# Nanobody design against an HTH cro/C1-type domain-containing protein

The target was an HTH cro/C1-type domain-containing protein from *Nonomuraea*, possibly a single domain of it.

Target sequence: MLWEVISALSSLLVGKMAGQLGAWLRQELTRRGYDLAKGGQSQFAREADVHVSIINRVVNKGQGVEIDVLRRIGRALGFNVGEMLVLAGQVERDELPVRPPEELEEASHPEPAPDTNPYSDPYERQVWEMEGLSEFVRRSMIVAMQSAIRMEEEEDKRPNADVRQFRRPS

Starting nanobody, numbered sequentially along the chain: QVQLQESGGGLVQPGGSLRLSCAASGFTFSNYNMRWYRQAPGEEREFVAFIDNDGSYTNYADSVKGRFTISRDNGKNTLYLQMNSLKPEDTAVYFCVADYRYEPPSWGQGTQVTVSS

Backbone model:
């Protein structure tokens, strides 16, 4: 079946990308003094907290690894996971760094609806936007809040009592 | 230039304790992962302990788990190894090792630990 051939080719391509990591890791471990012929892979596996069979498959068979394993290998060698992804050939260097999440959320944000709320105070604005209340009721509650705040300010010779709780439906 | 100097080694009886220090200078210590290795005469260097750059992750050789504790003080640029319940098999020269990314690992000169009756 053509689909089965395509699937096999995709697996081979993934294996070649992971083989890039294996070649790099072999060279890097050798540079750091691991004797790969005499237990150096087992020694590194213990240091990275990764099972030695995984290290063996990466180094000797070019097998890919899950991102958690890649992170552990990188941590033991002083590389973050982004750098390890580049070294493994899974991303290009110029695809990093990524934008912060808040910039990504803002970039996808639709244009805001027109602001029809007549108030600028944050609590007055909250009251105006309450569902289930007529505009008359909302205005009346805001006027009562404003009046109570003025009365509280005129009594503000005492450094205590915050009665704002009843003025703000939270 | 990375400079590492171990101290605190010495002669101790079995079951005793020692605390090794590794003073670091010439680099931003808080960026570097740190390790302790040891080497007995005629033996290959043996991994002892690992600590990452901010101290949030540690790992130990099975032979020292529960007896040794690696730690670091990034404010004092110093790496430590607390060694408890020492055994004659722990006799070795102990090295601190610093590494960071593509830089070759930097090794201290070592400090001798001897555990003997």
């Amino acid at each position: 079946m053509l689909w089965e051939v395509i699937s096999a080719l995709s697996s081979l391509l993934v294996g070649k990308m992971a083989g890039q990591l294996g070649a790099w890791l072999r060279q890097e471990l050798t540079r750091r003094g691991y004797d790969l012929a005499k237990g150096g892979q087992s020694q590194f596996a213990r240091e990275a907290d990764v099972h030695v069979s995984i290290i063996n498959r990466v180094v000797n068979k070019g097998q890919g690894v899950e991102i958690d394993v890649l992170r552990r290998i990188g941590r033991a060698l002083g590389f973050n996971v982004g750098e390890m992804l580049v070294l493994a050939g899974q991303v290009e260097r110029d695809e990093l760094p990524v934008r912060p999440p808040e910039e990504l959320e803002e970039a996808s944000h639709p244009e805001p609806a027109p602001d029809t709320n007549p108030y600028s105070d944050p609590y007055e604005r909250q009251v105006w936007e309450m569902e289930g209340l007529s505009e008359f009721v909302r205005r009346s509650m805001i006027v009562a809040m404003q009046s109570a705040i003025r009365m509280e300010e005129e009594e503000d010779k005492r450094p205590n009592a915050d009665v704002r709780q009843f003025r703000r439906p939270s | 230039q990375v400079q590492l100097q171990e101290s605190g080694g010495g002669l101790v009886q079995p079951g005793g304790s020692l605390r090794l220090s590794c003073a670091a200078s010439g680099f931003t210590f808080s960026n570097y992962n740190m390790r302790w290795y040891r080497q007995a005469p005629g033996e290959e260097r043996e991994f002892v302990a690992f600590i990452d750059n901010d101290g949030s992750y540690t790992n130990y050789a099975d032979s020292v788990k529960g007896r040794f504790t690696i730690s670091r003080d990034n404010g004092k640029n110093t790496l430590y190894l607390q060694m408890n319940s020492l055994k004659p098999e722990d006799t070795a020269v102990y090295f601190c090792v610093a590494d960071y990314r593509y830089e070759p690992p930097s090794w201290g000169q070592g400090t001798q630990v001897t555990v003997s009756s």

All structures and binding effects described here were computed, and none was measured.

## Candidate 1

The starting design served as the first template, meaning the best design so far. Two CDR2 residues were swapped: tyrosine 57 to asparagine and asparagine 59 to arginine. Tyr57 had packed against target Arg75, and Asn59 had hydrogen-bonded to the backbone of target Arg46 and Glu47.

The candidate was predicted to bind more weakly and was set aside. It could not be placed on the target with confidence. Losing the ring or replacing a compact hydrogen-bond partner with a long, charged one could each have been responsible.

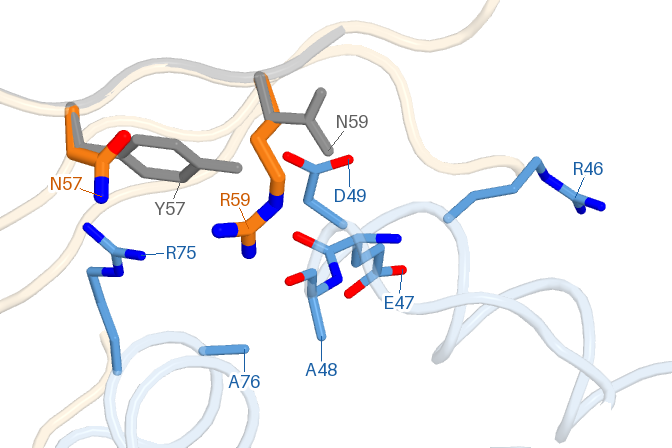
Tyrosine 57 to asparagine and asparagine 59 to arginine, overlaid on the template's pose near target Arg46, Glu47 and Arg75, with old side chains gray, new ones orange and target residues blue. These views use one predicted model apiece and draw its polar contacts as dashes; the discussion ignores those that don't recur across predictions.

## Candidate 2

The swap was asparagine 53 to leucine, in CDR2. Asn53 had made no lasting contact with the target.

This was predicted to be beneficial, and the candidate became the template. Leu53 made no lasting contact either, so the interface offered no direct explanation. An effect on the loop's shape was one possibility.

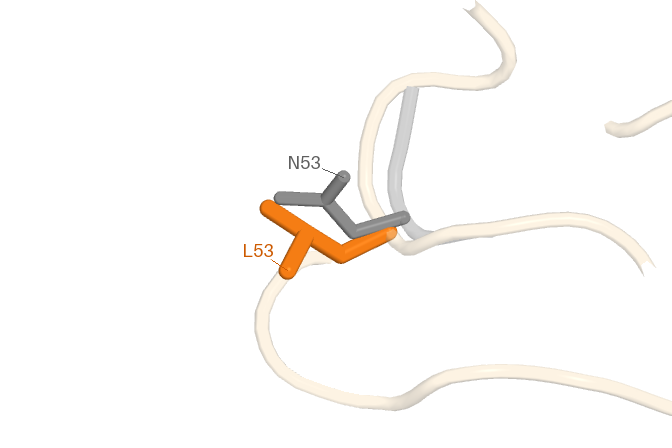
Asparagine 53 to leucine, with no target residue near enough to be shown.

## Candidate 3

In CDR3, aspartate 99 to asparagine altered a residue that had formed a salt bridge with target Arg32.

The swap was predicted to be strongly deleterious and was dropped. No reliable pose emerged. Asparagine is about the size of aspartate, but replaces a charged oxygen with a hydrogen-bond-donating NH2, which may have sat poorly beside an arginine, itself a donor.

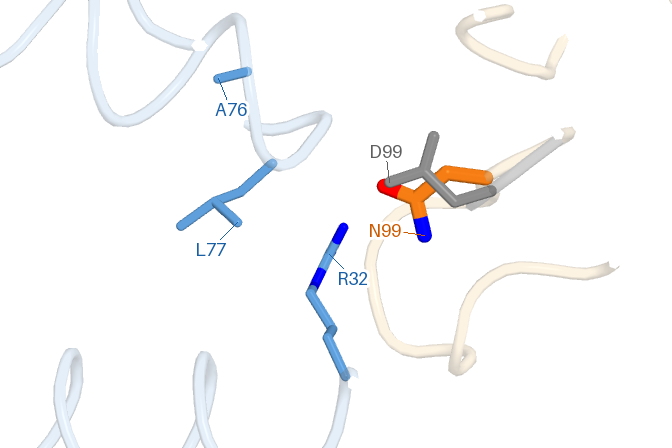
Aspartate 99 to asparagine, overlaid on the template's pose beside target Arg32, Ala76 and Leu77.

## Candidate 4

Tyrosine 57 to leucine replaced the CDR2 ring that lay against target Arg75.

Binding was predicted to be much weaker, so the template stayed as it was. The candidate's position on the target was uncertain. A flat aromatic ring can lie along an arginine and interact with its positive charge, and a branched aliphatic side chain was probably a poor substitute.

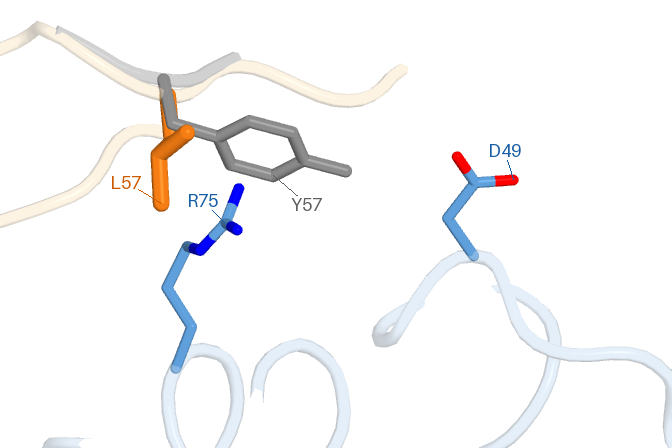
Tyrosine 57 to leucine, overlaid on the template's pose near target Asp49 and Arg75.

## Candidate 5

Three swaps came together: arginine 35 to lysine, tyrosine 57 to glycine and aspartate 99 to phenylalanine. Arg35, in CDR1, had formed a salt bridge with target Glu47 and a hydrogen bond to the backbone of target Ala76, while lying close to the like charge of target Arg32. Tyr57 had packed on target Arg75, and Asp99 had paired with target Arg32.

The set was predicted to be severely damaging and was discarded. It gave no dependable pose. Lysine keeps the charge but lacks arginine's forked hydrogen-bonding group, glycine offers no ring, and phenylalanine is bulky and nonpolar, so any of the three could have contributed.

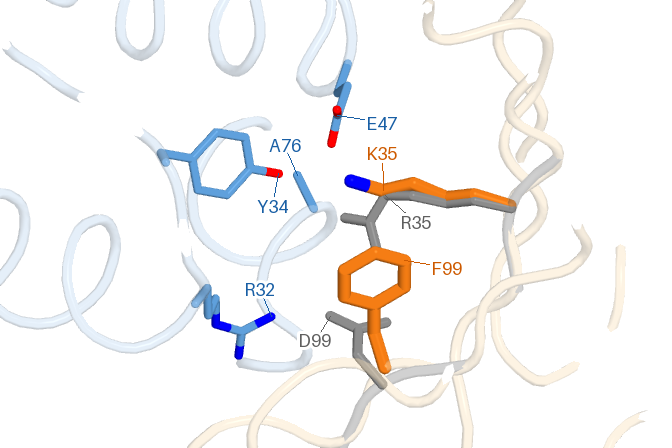
Arginine 35 to lysine and aspartate 99 to phenylalanine, overlaid on the template's pose among target Arg32, Tyr34, Glu47 and Ala76.

## Candidate 6

Tyrosine 57 to leucine was combined with two CDR3 swaps, tyrosine 102 to glycine and glutamate 103 to threonine. Tyr57 had rested on target Arg75, and Tyr102 on target Trp24, Glu28, Arg31 and Phe79. Glu103 had no consistent partner.

This candidate was predicted to bind far more weakly and was not kept. Its binding mode was unresolved. Because Leu57 alone had caused a large predicted loss, the result said little about the CDR3 pair.

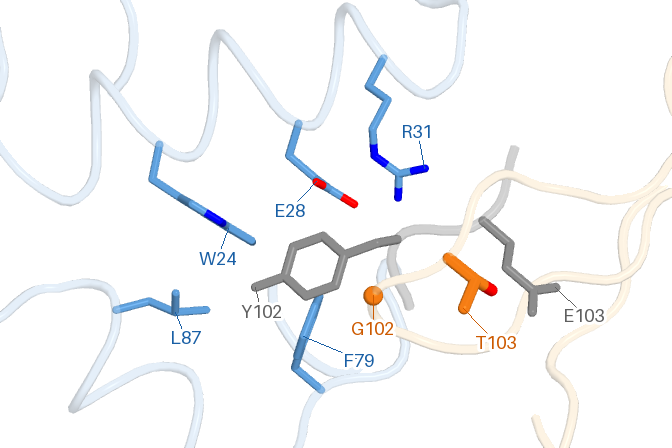
Tyrosine 102 to glycine and glutamate 103 to threonine, near target Trp24, Glu28, Arg31 and Phe79.

## Candidate 7

All the swaps lay in CDR3: aspartate 99 to asparagine, tyrosine 102 to glycine and glutamate 103 to threonine. Asp99 had been paired with target Arg32, Tyr102 had covered the target patch around Trp24 and Phe79, and Glu103 had made no regular contact.

The combination was predicted to be highly deleterious, leaving the template unchanged. No trustworthy pose was found. Asn99 could have accounted for the loss by itself, as in candidate 3.

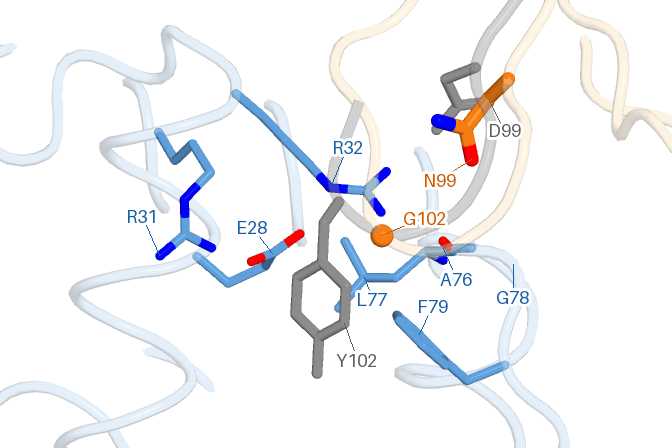
Aspartate 99 to asparagine and tyrosine 102 to glycine, near target Glu28, Arg31, Arg32 and Phe79.

## Candidate 8

Asparagine 33 to valine, in CDR1, accompanied tyrosine 102 to glycine and glutamate 103 to threonine. Asn33 had hydrogen-bonded to the backbone of target Arg75. Tyr102 had packed on target Trp24, Glu28, Arg31 and Phe79, while Glu103 had no settled contact.

The candidate was predicted to bind much more tightly, and all three swaps entered the template. Val33 grazed the target from Arg75 to Gly78, the backbone of Gly102 hydrogen-bonded to target Glu28, and Thr103 brushed target Arg31 and Arg32. Removing the ring may have let CDR3 settle against the target helix, and valine may have suited the nonpolar Ala76 and Leu77 of the target. No swap could be credited individually.

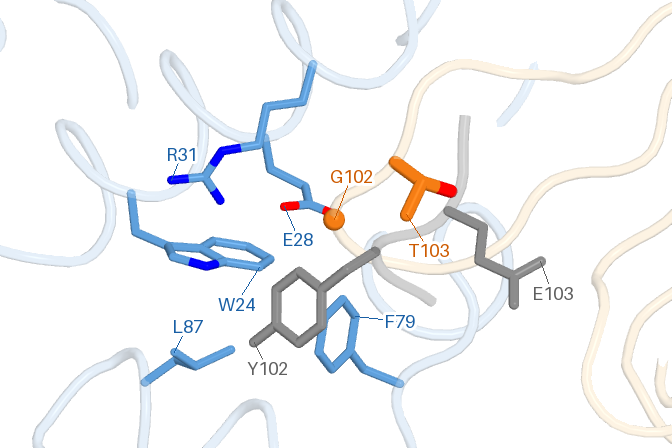
Tyrosine 102 to glycine and glutamate 103 to threonine, with target Trp24, Glu28, Arg31 and Phe79.

## Candidate 9

The swaps were valine 33 to leucine and tyrosine 100 to glycine. Val33 had lightly touched target Arg75 through Gly78, and Tyr100, in CDR3, had just reached target Arg32.

Together they were predicted to be very damaging, and neither was retained. Leu33 packed on target Leu77 and Gly78, and framework Phe47 gained contact with target Arg46. However, Gly100 had no stable contact, binder Gly102 lost its hydrogen bond to target Glu28, and binder Arg35 no longer lay near target Arg32. These wider changes suggested a shifted fit, perhaps from the larger leucine or a more flexible CDR3.

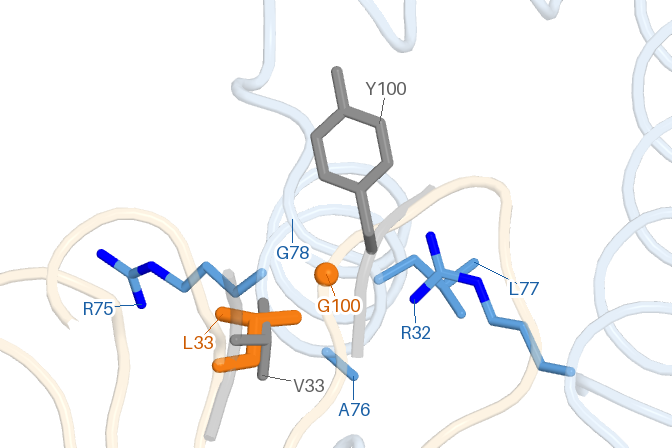
Valine 33 to leucine and tyrosine 100 to glycine, beside target Arg32 and Arg75 through Gly78.

## Candidate 10

Phenylalanine 50 to proline, in CDR2, was paired with proline 104 to aspartate, in CDR3. Phe50 had packed on target Glu47, Arg75 and Ala76, and Pro104 had skimmed target Arg31.

Much weaker binding was predicted, and the template stood. The complex could not be modelled with confidence. Proline lacks a backbone NH and may have distorted the strand at position 50, while losing Pro104 may have loosened CDR3.

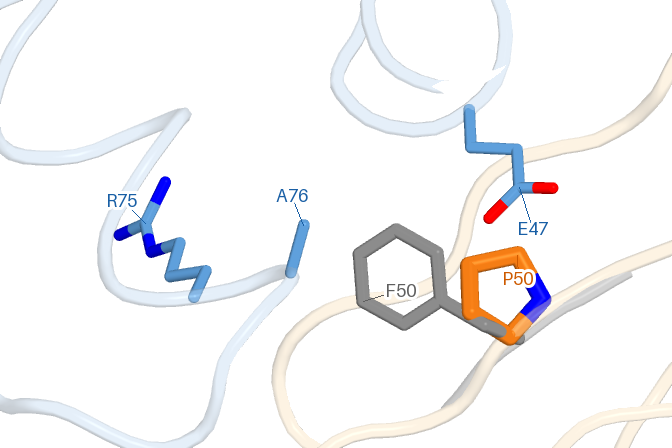
Phenylalanine 50 to proline, overlaid on the template's pose near target Glu47, Arg75 and Ala76.

## Candidate 11

Aspartate 99 to asparagine was tried on the current template, where Asp99 made only slight contact with target Arg32.

The swap was predicted to be strongly deleterious here too and was rejected. No convincing pose resulted. So light a contact did not explain so large a loss, which hinted that the amide fitted the site badly or disturbed the loop.

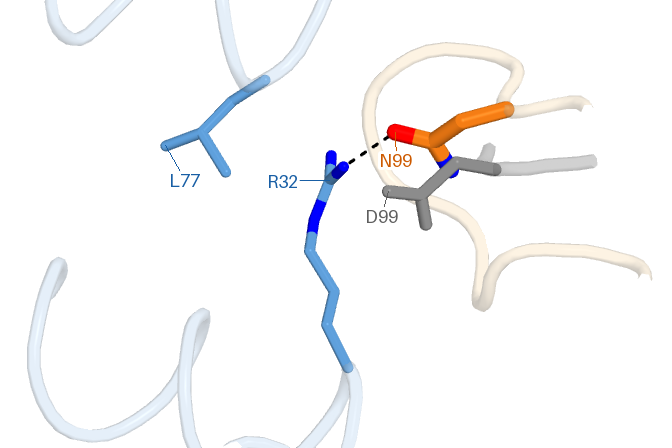
Aspartate 99 to asparagine, next to target Arg32 and Leu77.

## Candidate 12

Tyrosine 57 to leucine was also made on this template, in which Tyr57 still packed against target Arg75.

The candidate was predicted to bind much more weakly and went no further. Its placement was again unreliable. The same result on two templates supported the inference that this arginine favored an aromatic neighbor.

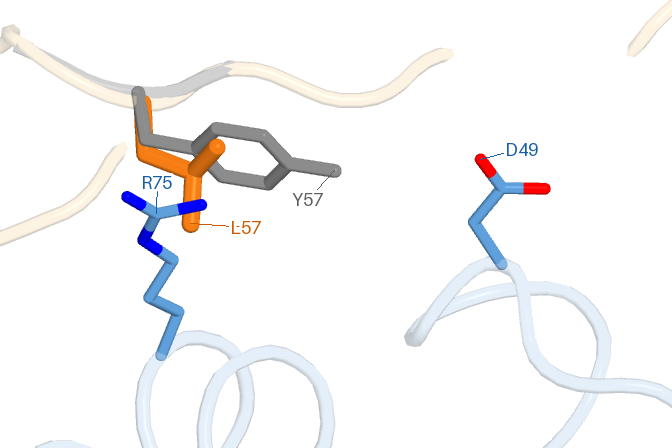
Tyrosine 57 to leucine, overlaid on the template's pose beside target Asp49 and Arg75.

## Candidate 13

Two CDR3 swaps were made, glycine 102 to methionine and proline 104 to alanine. Gly102 had hydrogen-bonded through its backbone to target Glu28, and Pro104 had lightly touched target Arg31.

The pair was predicted to be markedly damaging and was not adopted. Met102 kept the hydrogen bond and added packing on target Trp24 and Phe79, while Ala104 still grazed target Arg31. The contacts therefore did not account for the loss. The loop may have depended on glycine's backbone freedom, proline's rigidity, or both.

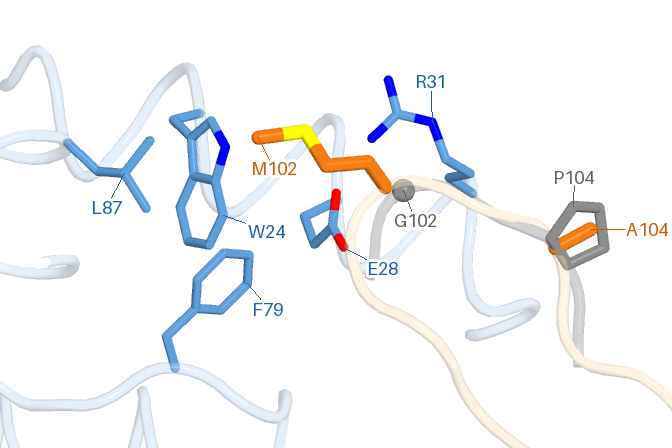
Glycine 102 to methionine and proline 104 to alanine, near target Trp24, Glu28, Arg31 and Phe79.

## Candidate 14

In CDR2, phenylalanine 50 to leucine came with aspartate 52 to proline. Phe50 had lain against target Glu47, Arg75 and Ala76, and Asp52 had only brushed target Arg75.

These swaps were predicted to be advantageous, and both joined the template. Leu50 kept the packing on target Glu47 and Ala76, while Pro52 took over against target Arg75. Binder Val33 now packed on target Ala76 and Leu77, and binder Leu53 reached target Gly78. A smaller side chain at 50 and a stiffer loop at 52 may together have seated CDR1 and CDR2 closer to the target.

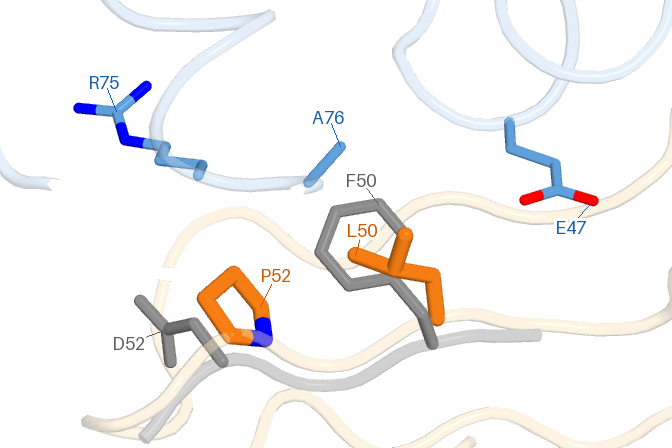
Phenylalanine 50 to leucine and aspartate 52 to proline, with target Glu47, Arg75 and Ala76.

## Candidate 15

Each CDR received a swap: arginine 35 to glutamine, asparagine 59 to leucine and glycine 102 to arginine. Arg35 had formed a salt bridge with target Glu47 and hydrogen bonds to target Tyr34 and the Ala76 backbone, with target Arg32 nearby. Asn59 had bonded to the backbone of target Arg46 and Glu47 and packed on target Asp49. The Gly102 backbone had bonded to target Glu28.

Far weaker binding was predicted, and the swaps were dropped. No credible pose was obtained. Glutamine cannot form a salt bridge, leucine's side chain cannot hydrogen-bond, and arginine may have crowded CDR3, but their effects could not be separated.

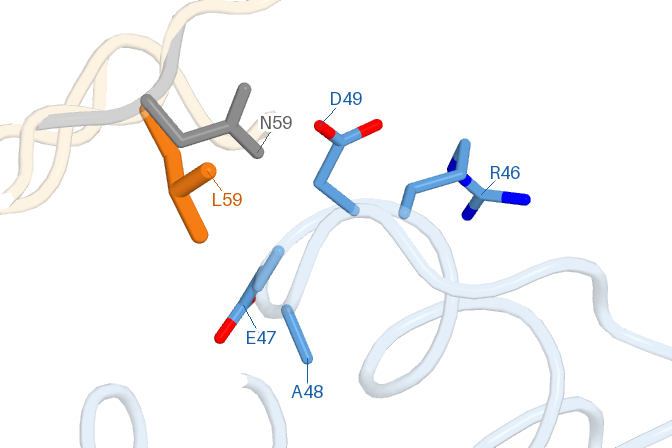
Asparagine 59 to leucine, overlaid on the template's pose near target Arg46 through Asp49.

## Candidate 16

Leucine 53 to phenylalanine enlarged the CDR2 side chain that packed on target Gly78.

The swap was predicted to be deleterious, so leucine stayed. Phe53 still packed on target Gly78, but binder Val33 lost its packing on target Leu77, and binder Tyr100 lost a backbone hydrogen bond to target Arg32. The larger ring may have propped the neighboring loops away from the surface.

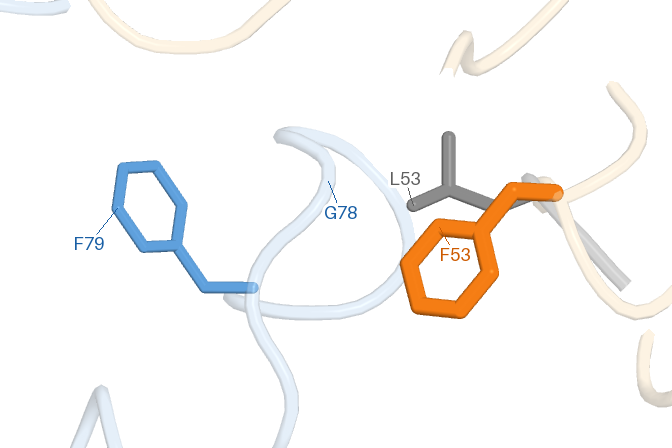
Leucine 53 to phenylalanine, beside target Gly78 and Phe79.

## Candidate 17

Aspartate 99 to serine was combined with threonine 103 to glutamate. Asp99 had packed on target Arg32 and formed a salt bridge with it, and Thr103 had grazed target Arg31 and Arg32.

The pair was predicted to be neutral, and the template was kept. Ser99 hydrogen-bonded to target Arg32, and Glu103 made the same faint contacts as threonine. A negative charge at 99 thus appeared dispensable in this setting. A small hydroxyl may have fitted where asparagine's amide did not, although Glu103 could also have compensated by restoring a charge nearby.

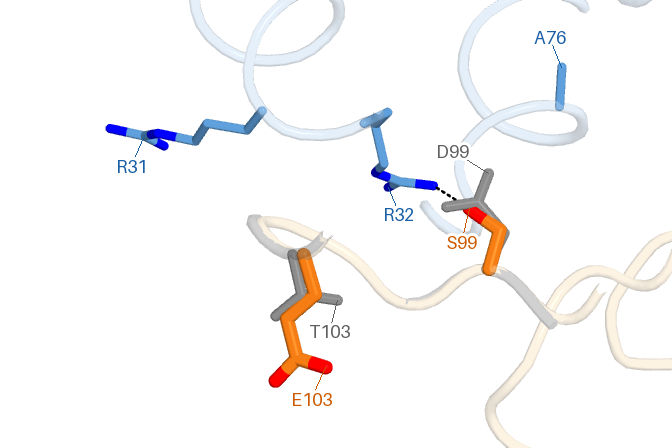
Aspartate 99 to serine and threonine 103 to glutamate, near target Arg31, Arg32 and Ala76.

## Candidate 18

The swaps were proline 52 to arginine and arginine 101 to isoleucine. Pro52 had packed on target Arg75. Arg101, in CDR3, had formed a salt bridge with target Glu83, packed on target Phe79 and hydrogen-bonded to the backbone of target Gly78.

The candidate was predicted to bind far more weakly and was set aside. Its pose remained uncertain. Arg52 would have brought a positive charge toward target Arg75, and isoleucine could supply neither of Arg101's polar interactions, so either swap might have caused the loss.

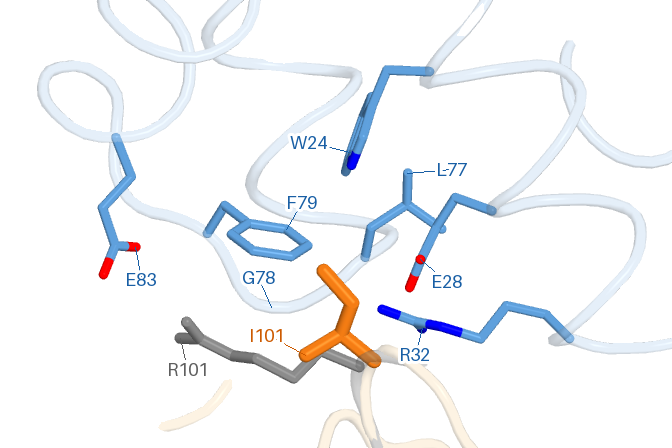
Arginine 101 to isoleucine, overlaid on the template's pose near target Gly78, Phe79 and Glu83.

## The final design

Candidate 14 was the best design overall. It was predicted to bind much more tightly than the starting nanobody, with a confidently modelled interface. It differed from the start at Val33, Leu50, Pro52, Leu53, Gly102 and Thr103.

Final sequence: QVQLQESGGGLVQPGGSLRLSCAASGFTFSNYVMRWYRQAPGEEREFVALIPLDGSYTNYADSVKGRFTISRDNGKNTLYLQMNSLKPEDTAVYFCVADYRGTPPSWGQGTQVTVSS

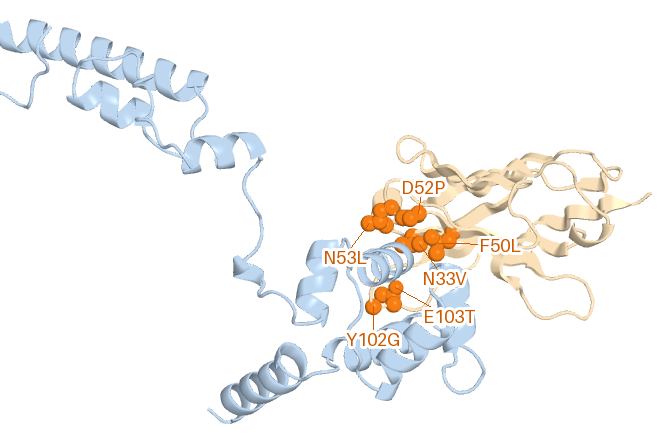
The whole final complex, with the target pale blue, the nanobody pale orange and the side chains that differ from the start as orange spheres.

## What the predictions favor

The predictions favored keeping the binder's polar anchors: Arg35 against target Glu47, Arg101 against target Glu83 and Phe79, and Asn59 against the backbone of target Arg46 and Glu47. These three were only swapped in combinations, so their individual importance was inferred. Framework Tyr37, which hydrogen-bonded to target Gln43 and Glu47, and framework Phe47, which packed on target Glu47, were never varied.

Along target Arg75 to Gly78, the favored binder surface was tyrosine at 57 and modest nonpolar side chains elsewhere: Val33, Leu50, Pro52 and Leu53. In CDR3, target Arg32 was best met by aspartate at 99, with serine tolerated alongside Glu103, and it also engaged the binder's Tyr100 backbone and Pro105. The best design had glycine at 102, bonding through its backbone to target Glu28, and retained Pro104.

The clearest swaps to avoid, each predicted to weaken binding on its own, were leucine at 57, asparagine at 99 and phenylalanine at 53. Candidates that enlarged Val33 or Gly102, or put proline at 50, also fared poorly, though always with other swaps present. Added packing did not by itself mean tighter predicted binding, and the predictions favored side chains that let all three loops sit against the target together.